# Designing an antibody Fv against a Corynebacterium transcriptional regulator

Target, a transcriptional regulator from Corynebacterium (possibly a single domain): MKPKIIDAESGRELWTAIECAEFSGTARGTFTSYAGRGRAPKPVAKLHGLTLWDSQTIEEWVDDRAAGNKGLINSEETVAVAN

Starting antibody Fv: VH: EVQLVESGGGLVQPGGSLRLSCAASGFTFSFPYMNWVRQAPGKGLEWVGEIYRSHKGITTHYAESVKGRFTISRDDSKNSLYLQMNSLKTEDTAVYYCARQQIALFPEPGDFLASDPWGQGTTVTVSS VL: DIVMTQTPLSLSVTPGQPASISCKSSQSILNNYGNSVLNWVLQKPGQSPQRLIYEVSNRDSGVPDRFSGSGSGTDFTLKISRVEAEDVGVYYCMQMFQPYTFGQGTKLEIK

Predicted structure:
């Protein structure tokens, strides 16, 4: 059994900072640090003090960062080689 | 905590097929990138292919030596990655590993990436 | 394909002495964020590969501080300040900027 937090209106899963870090493959606490510095997507809700992010927004953000990690142009999967 | 376990290896004749599985545990299996890597007996490491899920869909890329013969797929509901190997050749004999893709999120260096173990691998032997 | 060239391919070291392994890429592996996507992996005898260093210089969790990585451009180095018996195995550099490619491996042995 793995509990999920769901936005009742959109049906989208909401993630805690731990889930965001797990999805992005970052070390424990790294996502929280970047979010606190405004370098990650903004949270969308709190539930009993627990800060929550839209999972789709995090997925899209990670996708964009991963493309930059491989030197791809944002519109296509083209490898950009820097000399 | 994070574990990757490969299975499905065995002995097969040239021209045969096998399907390898990679089961993930200790986390939610929704990573955007996964890879297959192999190692022939007494040889170095060789990349086989990747599967990449983006908001635009799923894409795959393959090493030239396996293109057209191997297919990577994933089933996120089962936390599983698959490698379908068709038209096997003796040179496909190897230990096969699955691995998570490293993603660098920010320009600041540091100890930001989670430790990602390699699995123990599954052995494929292609022999007449 | 980006070719990764390691030197030396074999290294025999007296315990307690330093070791150095060079890795050169055939082209830039610098991503859009200013980081070279260069990892070092160790495969100990009879074991699966394990990541030691990611993005040139960052030690993975549990890796002793006698391991250090450095480099820029296309030239990268792994150093072991004091080689111990447990360090034997084959060391690979690998790039993850494009579809993965690996160096040939450097076998480290104890004299």
């Amino acid at each position: 059994m793995k509990p999920k937090i769901i936005d009742a209106e959109s049906g989208r899963e909401l993630w805690t900072a731990i889930e965001c870090a797990e999805f992005s493959g970052t070390a424990r606490g790294t996502f929280t640090s970047y979010a606190g510095r405004g370098r990650a997507p903004k949270p969308v809700a709190k539930l009993h003090g627990l800060t929550l992010w839209d999972s789709q927004t995090i997925e899209e953000w990670v996708d964009d960062r991963a493309a930059g990690n491989k030197g791809l142009i944002n519109s296509e999967e083209t490898v950009a080689v820097a000399n | 905590e994070v574990q990757l376990v490969e299975s499905g290896g065995g002995l097969v004749q040239p021209g045969g097929s096998l399907r390898l599985s990679c089961a993930a545990s200790g986390f939610t299996f929704s990573f955007p990138y996964m890879n297959w890597v192999r190692q022939a007996p007494g040889k170095g490491l060789e990349w086989v292919g990747e599967i990449y899920r983006s908001h635009k869909g799923i894409t795959t890329h393959y090493a030239e030596s396996v293109k057209g013969r191997f297919t990577i797929s994933r089933d996120d509901s089962k936390n599983s990655l698959y490698l379908q190997m068709n038209s096997l050749k003796t040179e496909d004999t190897a230990v096969y590993y699955c691995a998570r893709q490293q993603i660098a999120l920010f320009p600041e260096p540091g100890d930001f990436l989670a430790s990602d173990p390699w699995g123990q691998g599954t052995t494929v032997t292609v022999s007449s | 394909d980006i070719v990764m060239t390691q030197t030396p391919l074999s290294l025999s070291v007296t315990p307690g002495q330093p070791a150095s392994i060079s890795c050169k890429s055939s082209q830039s592996i610098l991503n859009n964020y200013g980081n070279s996507v260069l990892n070092w992996v160790l495969q100990k005898p009879g074991q699966s590969p394990q990541r030691l260093i990611y993005e040139v210089s960052n030690r993975d969790s549990g890796v002793p501080d006698r391991f250090s990585g450095s480099g820029s451009g296309t030239d990268f180095t792994l150093k072991i300040s004091r080689v111990e018996a447990e360090d034997v195995g084959v060391y690979y550099c690998m790039q993850m900027f494009q579809p993965y490619t690996f160096g040939q491996g450097t076998k480290l042995e104890i004299k």

The target site spans helices bearing aromatic residues (F23, Y34, W61) and charged ones (R37, E59, D63, R65), their neighboring loops, and a short strand from E77 to V79. Numbering is sequential along each chain and follows no antibody scheme.

All structures and binding outcomes here are computed predictions, and none has been measured. Each variant is compared with the working design, the best so far. Initially this is the starting Fv, which cannot be placed reliably on the target.

## 1. Heavy-chain position 31

The first replacement is F to Y at position 31 in heavy-chain CDR-H1, where no contacts can yet be assigned. The variant ranks about the same and is set aside. With the added hydroxyl, the binding orientation remains uncertain.

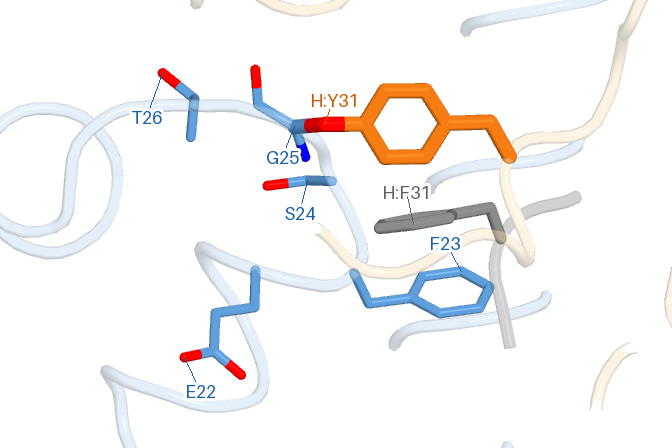
Heavy-chain F (gray) to Y (orange) at position 31, with target E22 through T26 in blue. Dashes in these pictures mark polar contacts in a single prediction; a bond that most other predictions lack is treated as absent in the text.

## 2. Heavy-chain position 112 and light-chain position 32

Heavy-chain F to P at position 112 (CDR-H3) accompanies light-chain N to I at position 32 (CDR-L1). Neither original residue has a known partner. The ranking hardly moves, and neither replacement is kept. There is still no dependable structure to interpret.

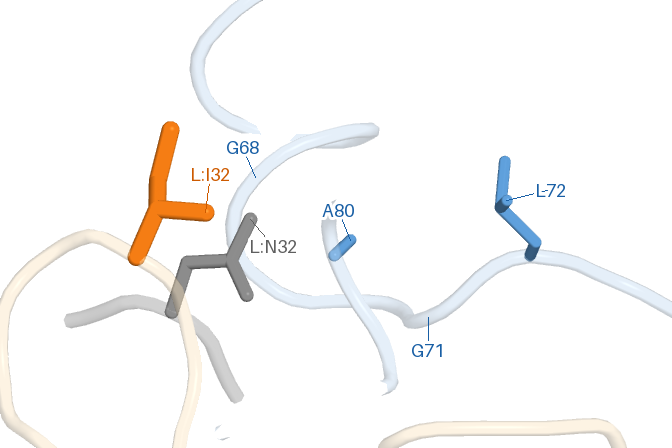
Light-chain N to I at position 32, with target G68, G71, L72 and A80.

## 3. Heavy-chain position 52

Heavy-chain CDR-H2 takes Y to L at position 52, whose contacts are likewise undefined. The variant ranks better and becomes the working design. The Fv now has a definite placement, although L52 makes no lasting target contact. The smaller side chain may help indirectly by letting the loop settle.

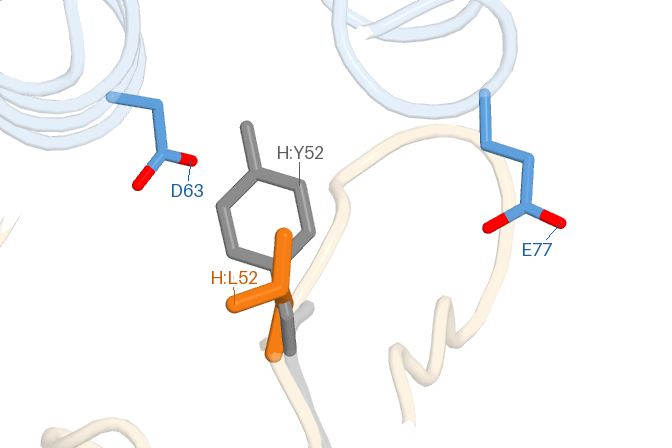
Heavy-chain Y to L at position 52, with target D63 and E77.

## 4. Heavy-chain position 56

The replacement is K to Q at position 56 in heavy-chain CDR-H2, where the lysine has no consistent target partner. The calculation shows no real preference, so lysine stays. The glutamine lies against target D63 and hydrogen-bonds to it, while heavy-chain T28 gains a hydrogen bond to target K2. Such polar contacts may do little more than replace bonds to water.

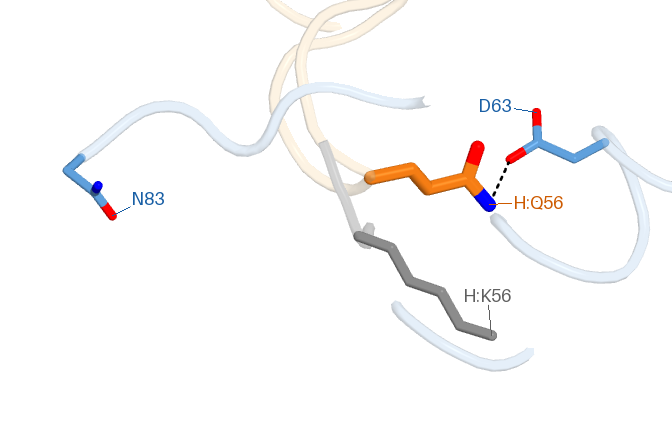
Heavy-chain K to Q at position 56, with target D63 and N83.

## 5. Heavy-chain positions 102 and 105

Heavy-chain CDR-H3 receives Q to R at position 102 and L to F at position 105. Q102 rests against target G25. L105 contacts target S24, T26, W61 and R65, with a backbone hydrogen bond to R65.

The pair ranks roughly level and is dropped. The arginine only grazes target G25, and the phenylalanine meets target N69 instead, so the changes may offset each other.

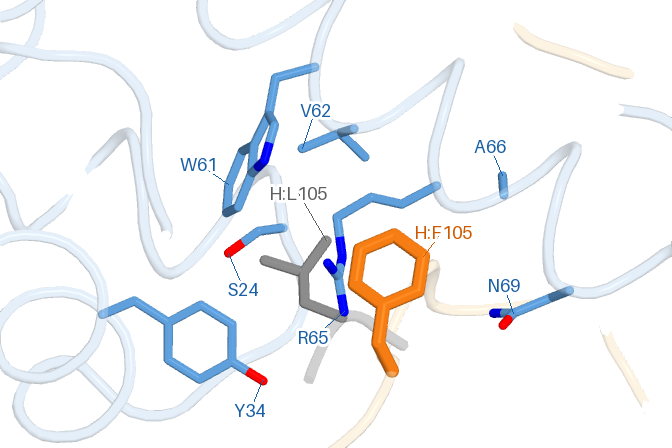
Heavy-chain L to F at position 105, with target residues including S24, W61, R65 and N69.

## 6. Heavy-chain position 53

This variant makes R to Y at position 53 in heavy-chain CDR-H2. The arginine lies against target F23 and forms a salt bridge with target D63. The calculation strongly disfavors the replacement, and arginine stays. The Fv loses its defined placement, plausibly because tyrosine cannot supply the positive charge that suits this acidic patch.

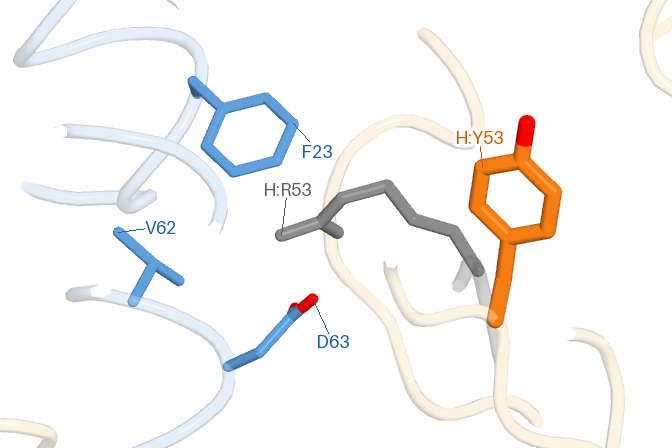
Heavy-chain R to Y at position 53, with target F23, V62 and D63.

## 7. Heavy-chain positions 32 and 52

Heavy-chain P to L at position 32 (CDR-H1) comes with the reversal L to Y at position 52. Neither outgoing residue touches the target consistently. The variant ranks worse and is discarded. Its orientation is uncertain, which fits the earlier preference for leucine at 52, though losing the rigid proline could also matter.

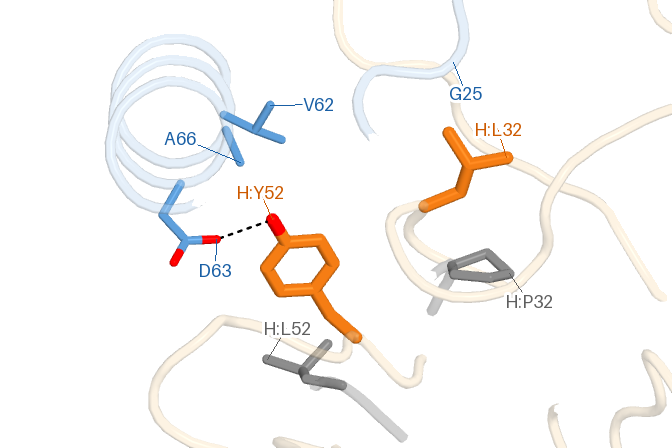
Heavy-chain P to L at position 32 and L to Y at position 52, with target G25, V62, D63 and A66.

## 8. Heavy-chain position 31 and light-chain position 33

Heavy-chain F to I at position 31 is paired with light-chain Y to S at position 33 (CDR-L1). The phenylalanine sits against target W15, E22 and F23. The tyrosine covers target R65 and G68 and hydrogen-bonds to the backbone of D64.

This variant is expected to be a much weaker binder and is not kept. No reliable complex emerges. Removing two rings probably costs packing at two separate patches, but their shares cannot be separated.

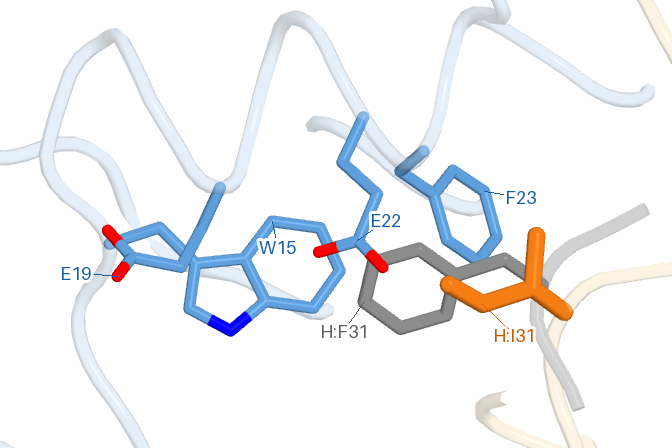
Heavy-chain F to I at position 31, with target W15, E19, E22 and F23.

## 9. Heavy-chain position 101

Near the base of heavy-chain CDR-H3, Q to L at position 101 alters a residue with no persistent target contact. The modelled interface improves, and the replacement is carried forward.

The leucine also stays off the target, but its loop gains contacts. Heavy-chain F106 meets target R39, heavy-chain D111 forms a salt bridge with target R37, and heavy-chain F112 makes a backbone hydrogen bond to target T30. Heavy-chain L105 leaves target S24. The likely effect is a repositioning of CDR-H3.

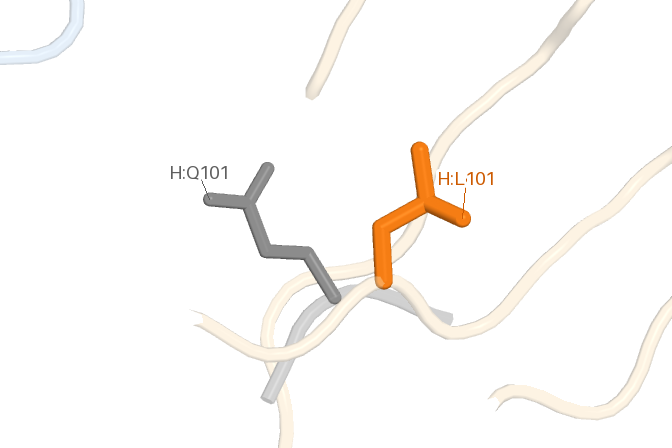
Heavy-chain Q to L at position 101, with no target residue near enough to show.

## 10. Heavy-chain positions 31 and 33

Heavy-chain CDR-H1 takes F to Y at position 31 and Y to N at position 33. F31 contacts target W15, E22 and F23, while Y33 hydrogen-bonds to target D63 and touches A66. The calculation favors the pair, and both enter the working design.

Y31 keeps the same three partners, N33 has no stable ones, and the Fv shifts. Heavy-chain L105 trades target Y34 for A66, heavy-chain E108 reaches target R39, and light-chain N32 pairs backbones with target K70. Heavy-chain E50 loses its salt bridge to target K70, and heavy-chain A104 its backbone hydrogen bond to target N69. The smaller residue at 33 may permit the shift, but neither replacement is tested alone in this background.

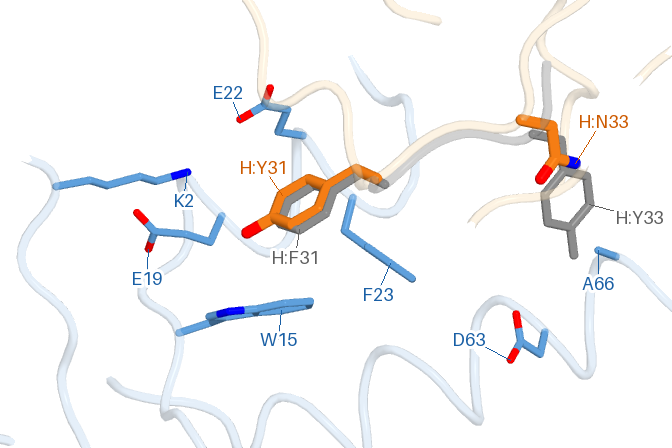
Heavy-chain F to Y at position 31 and Y to N at position 33, with target residues including W15, E22, F23, D63 and A66.

## 11. Heavy-chain position 55

In heavy-chain CDR-H2, H to S at position 55 replaces a residue that just brushes target E59 and D63. Predicted binding is essentially unchanged, and histidine remains. Serine still skims E59, heavy-chain K56 gains contact with target D63, and heavy-chain E108 loses its packing against target R39. Position 55 appears peripheral.

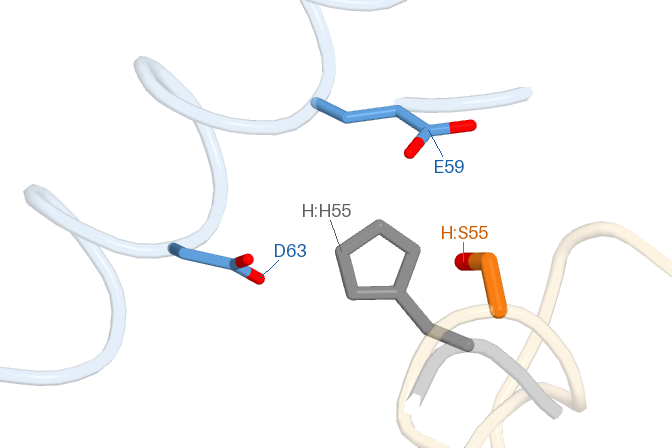
Heavy-chain H to S at position 55, with target E59 and D63.

## 12. Heavy-chain positions 31 and 107

The heavy-chain replacements are Y to D at position 31 and P to A at position 107 (CDR-H3). The tyrosine rests on target W15, E22 and F23, while the proline has no regular partner. The variant ranks far worse and is rejected.

It cannot be placed with confidence. Aspartate removes the ring and would bring negative charge near target E22, a plausible cause, although a loosened CDR-H3 may contribute.

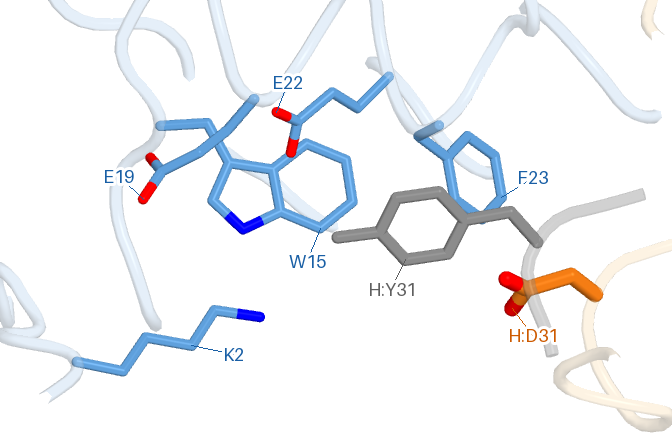
Heavy-chain Y to D at position 31, with target K2, W15, E19, E22 and F23.

## 13. Heavy-chain position 114 and light-chain position 99

Heavy-chain A to L at position 114 (CDR-H3) joins light-chain P to L at position 99 (CDR-L3). The alanine shares a backbone hydrogen bond with target G25, and the proline has no sustained contact. The variant is expected to be a stronger binder and becomes the working design.

Heavy-chain L114 keeps that bond and adds packing against target E22, G25 and T26, while light-chain L99 meets target I73. The Fv shifts again: heavy-chain I58 pairs backbones with target V79, and heavy-chain H61 and I103 reach target I73 and K70, respectively. The three contacts gained in variant 10 are lost. Both leucines plausibly fill unused space, and either or both could account for the gain.

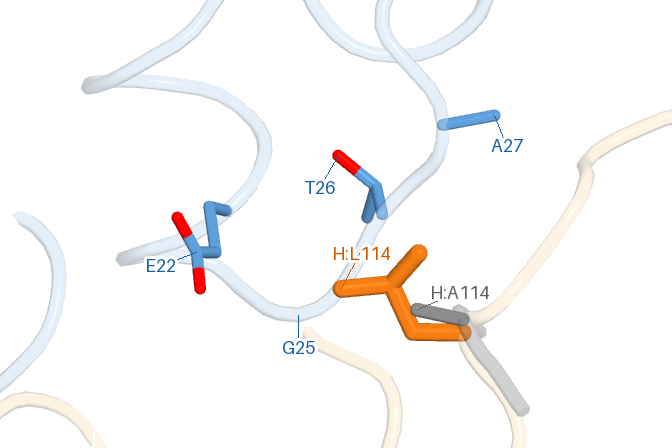
Heavy-chain A to L at position 114, with target E22, G25, T26 and A27.

## 14. Heavy-chain position 112

Heavy-chain F to P at position 112 now appears alone. The phenylalanine's backbone hydrogen-bonds to target A27 and T30. The modelled interface deteriorates, so phenylalanine stays.

Proline touches A27 but makes neither bond. Heavy-chain H55 gains contacts with target F23, E59 and D63, but heavy-chain R53 loses a salt bridge to target E59, heavy-chain L105 leaves target W61, and light-chain L99 leaves target I73. Proline's missing amide hydrogen and restricted backbone are likely causes. In variant 2, there was presumably no settled interface to disrupt.

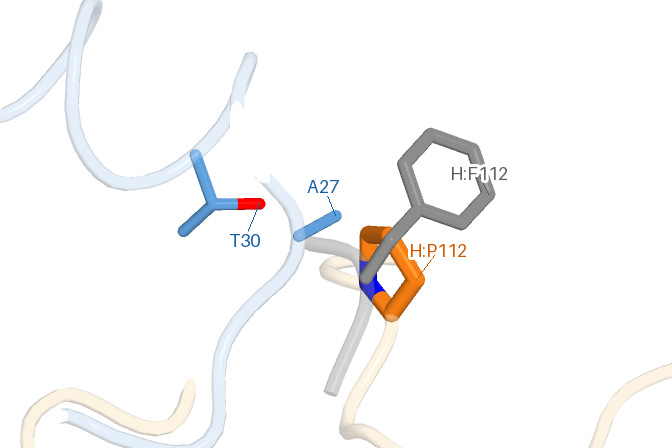
Heavy-chain F to P at position 112, with target A27 and T30.

## 15. Heavy-chain position 101

Heavy-chain L to F at position 101 enlarges a residue without a steady target partner. The ranking is similar, and leucine is retained. Phenylalanine also stays off the target, though light-chain Q98 gains a hydrogen bond to the backbone of target L72. Either hydrophobic residue seems able to support the loop.

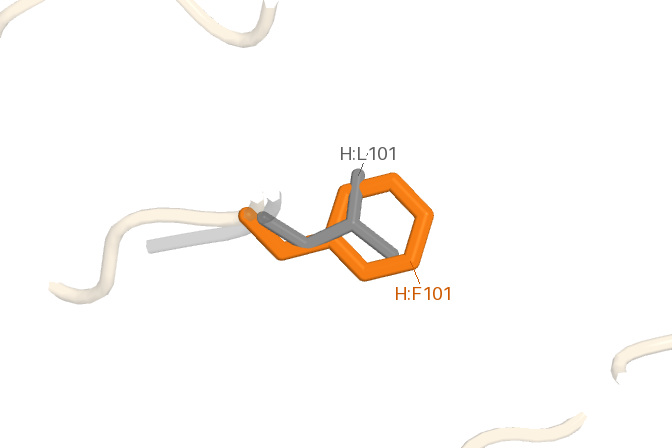
Heavy-chain L to F at position 101, with no target residue close enough to appear.

## 16. Heavy-chain position 58

In heavy-chain CDR-H2, I to V at position 58 shortens a residue whose backbone hydrogen-bonds to that of target V79. The calculation rates the two about equally, and isoleucine stays. Valine keeps the bond, probably because it does not depend on the extra carbon.

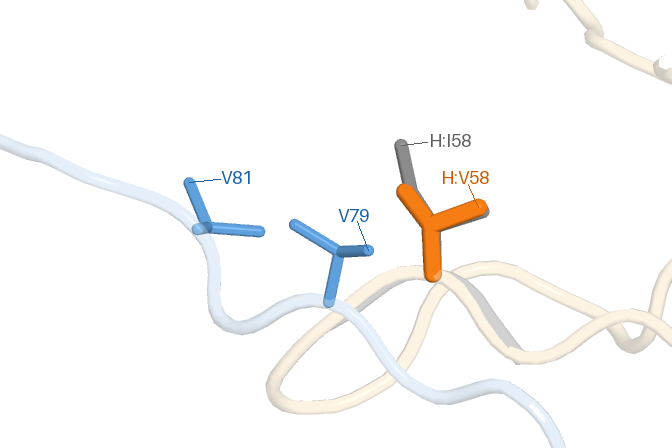
Heavy-chain I to V at position 58, with target V79 and V81.

## The resulting design

Variant 13 is the best overall and ranks far above the start, with a confidently predicted interface. It carries heavy-chain Y31, N33, L52, L101 and L114, plus light-chain L99.

Final sequence: VH: EVQLVESGGGLVQPGGSLRLSCAASGFTFSYPNMNWVRQAPGKGLEWVGEILRSHKGITTHYAESVKGRFTISRDDSKNSLYLQMNSLKTEDTAVYYCARLQIALFPEPGDFLLSDPWGQGTTVTVSS VL: DIVMTQTPLSLSVTPGQPASISCKSSQSILNNYGNSVLNWVLQKPGQSPQRLIYEVSNRDSGVPDRFSGSGSGTDFTLKISRVEAEDVGVYYCMQMFQLYTFGQGTKLEIK

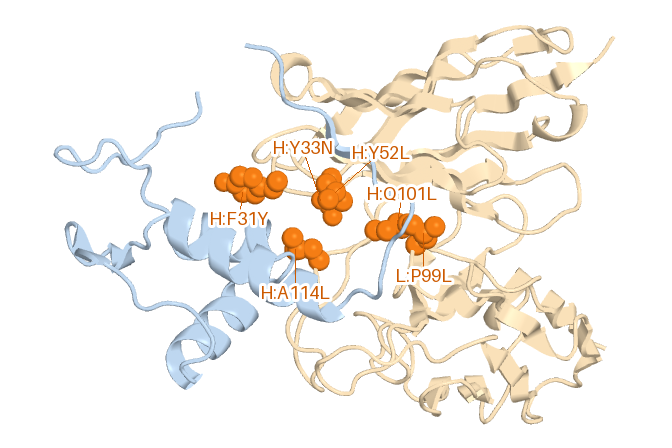
The final complex, with the target pale blue, the Fv pale orange and the side chains that differ from the start as orange spheres.

## What this target wants from a binder

The predictions favor an aromatic ring at heavy-chain 31 against target W15 and F23, and a positive side chain at heavy-chain 53 beside target E59 and D63. In the modelled heavy-chain CDR-H3, hydrophobic L105 and F106 cover target W61 and R65, acidic E108 pairs with target R37 and R39, and L114 lies over target G25 and T26. Light-chain Y33 and F97 contact the target's R65 to G71 stretch, and light-chain L99 adds nonpolar contact with target I73.

Backbone hydrogen bonds also carry the predicted interface, linking heavy-chain 112 and 114 to target A27 and G25, and heavy-chain 58 and 60 to the target strand. Away from direct contact, the calculation prefers leucine at heavy-chain 52 and a hydrophobic residue at heavy-chain 101.

The predictions argue against proline at heavy-chain 112 and against giving up heavy-chain R53. They also suggest keeping the rings at heavy-chain 31 and light-chain 33, although that evidence comes only from paired replacements.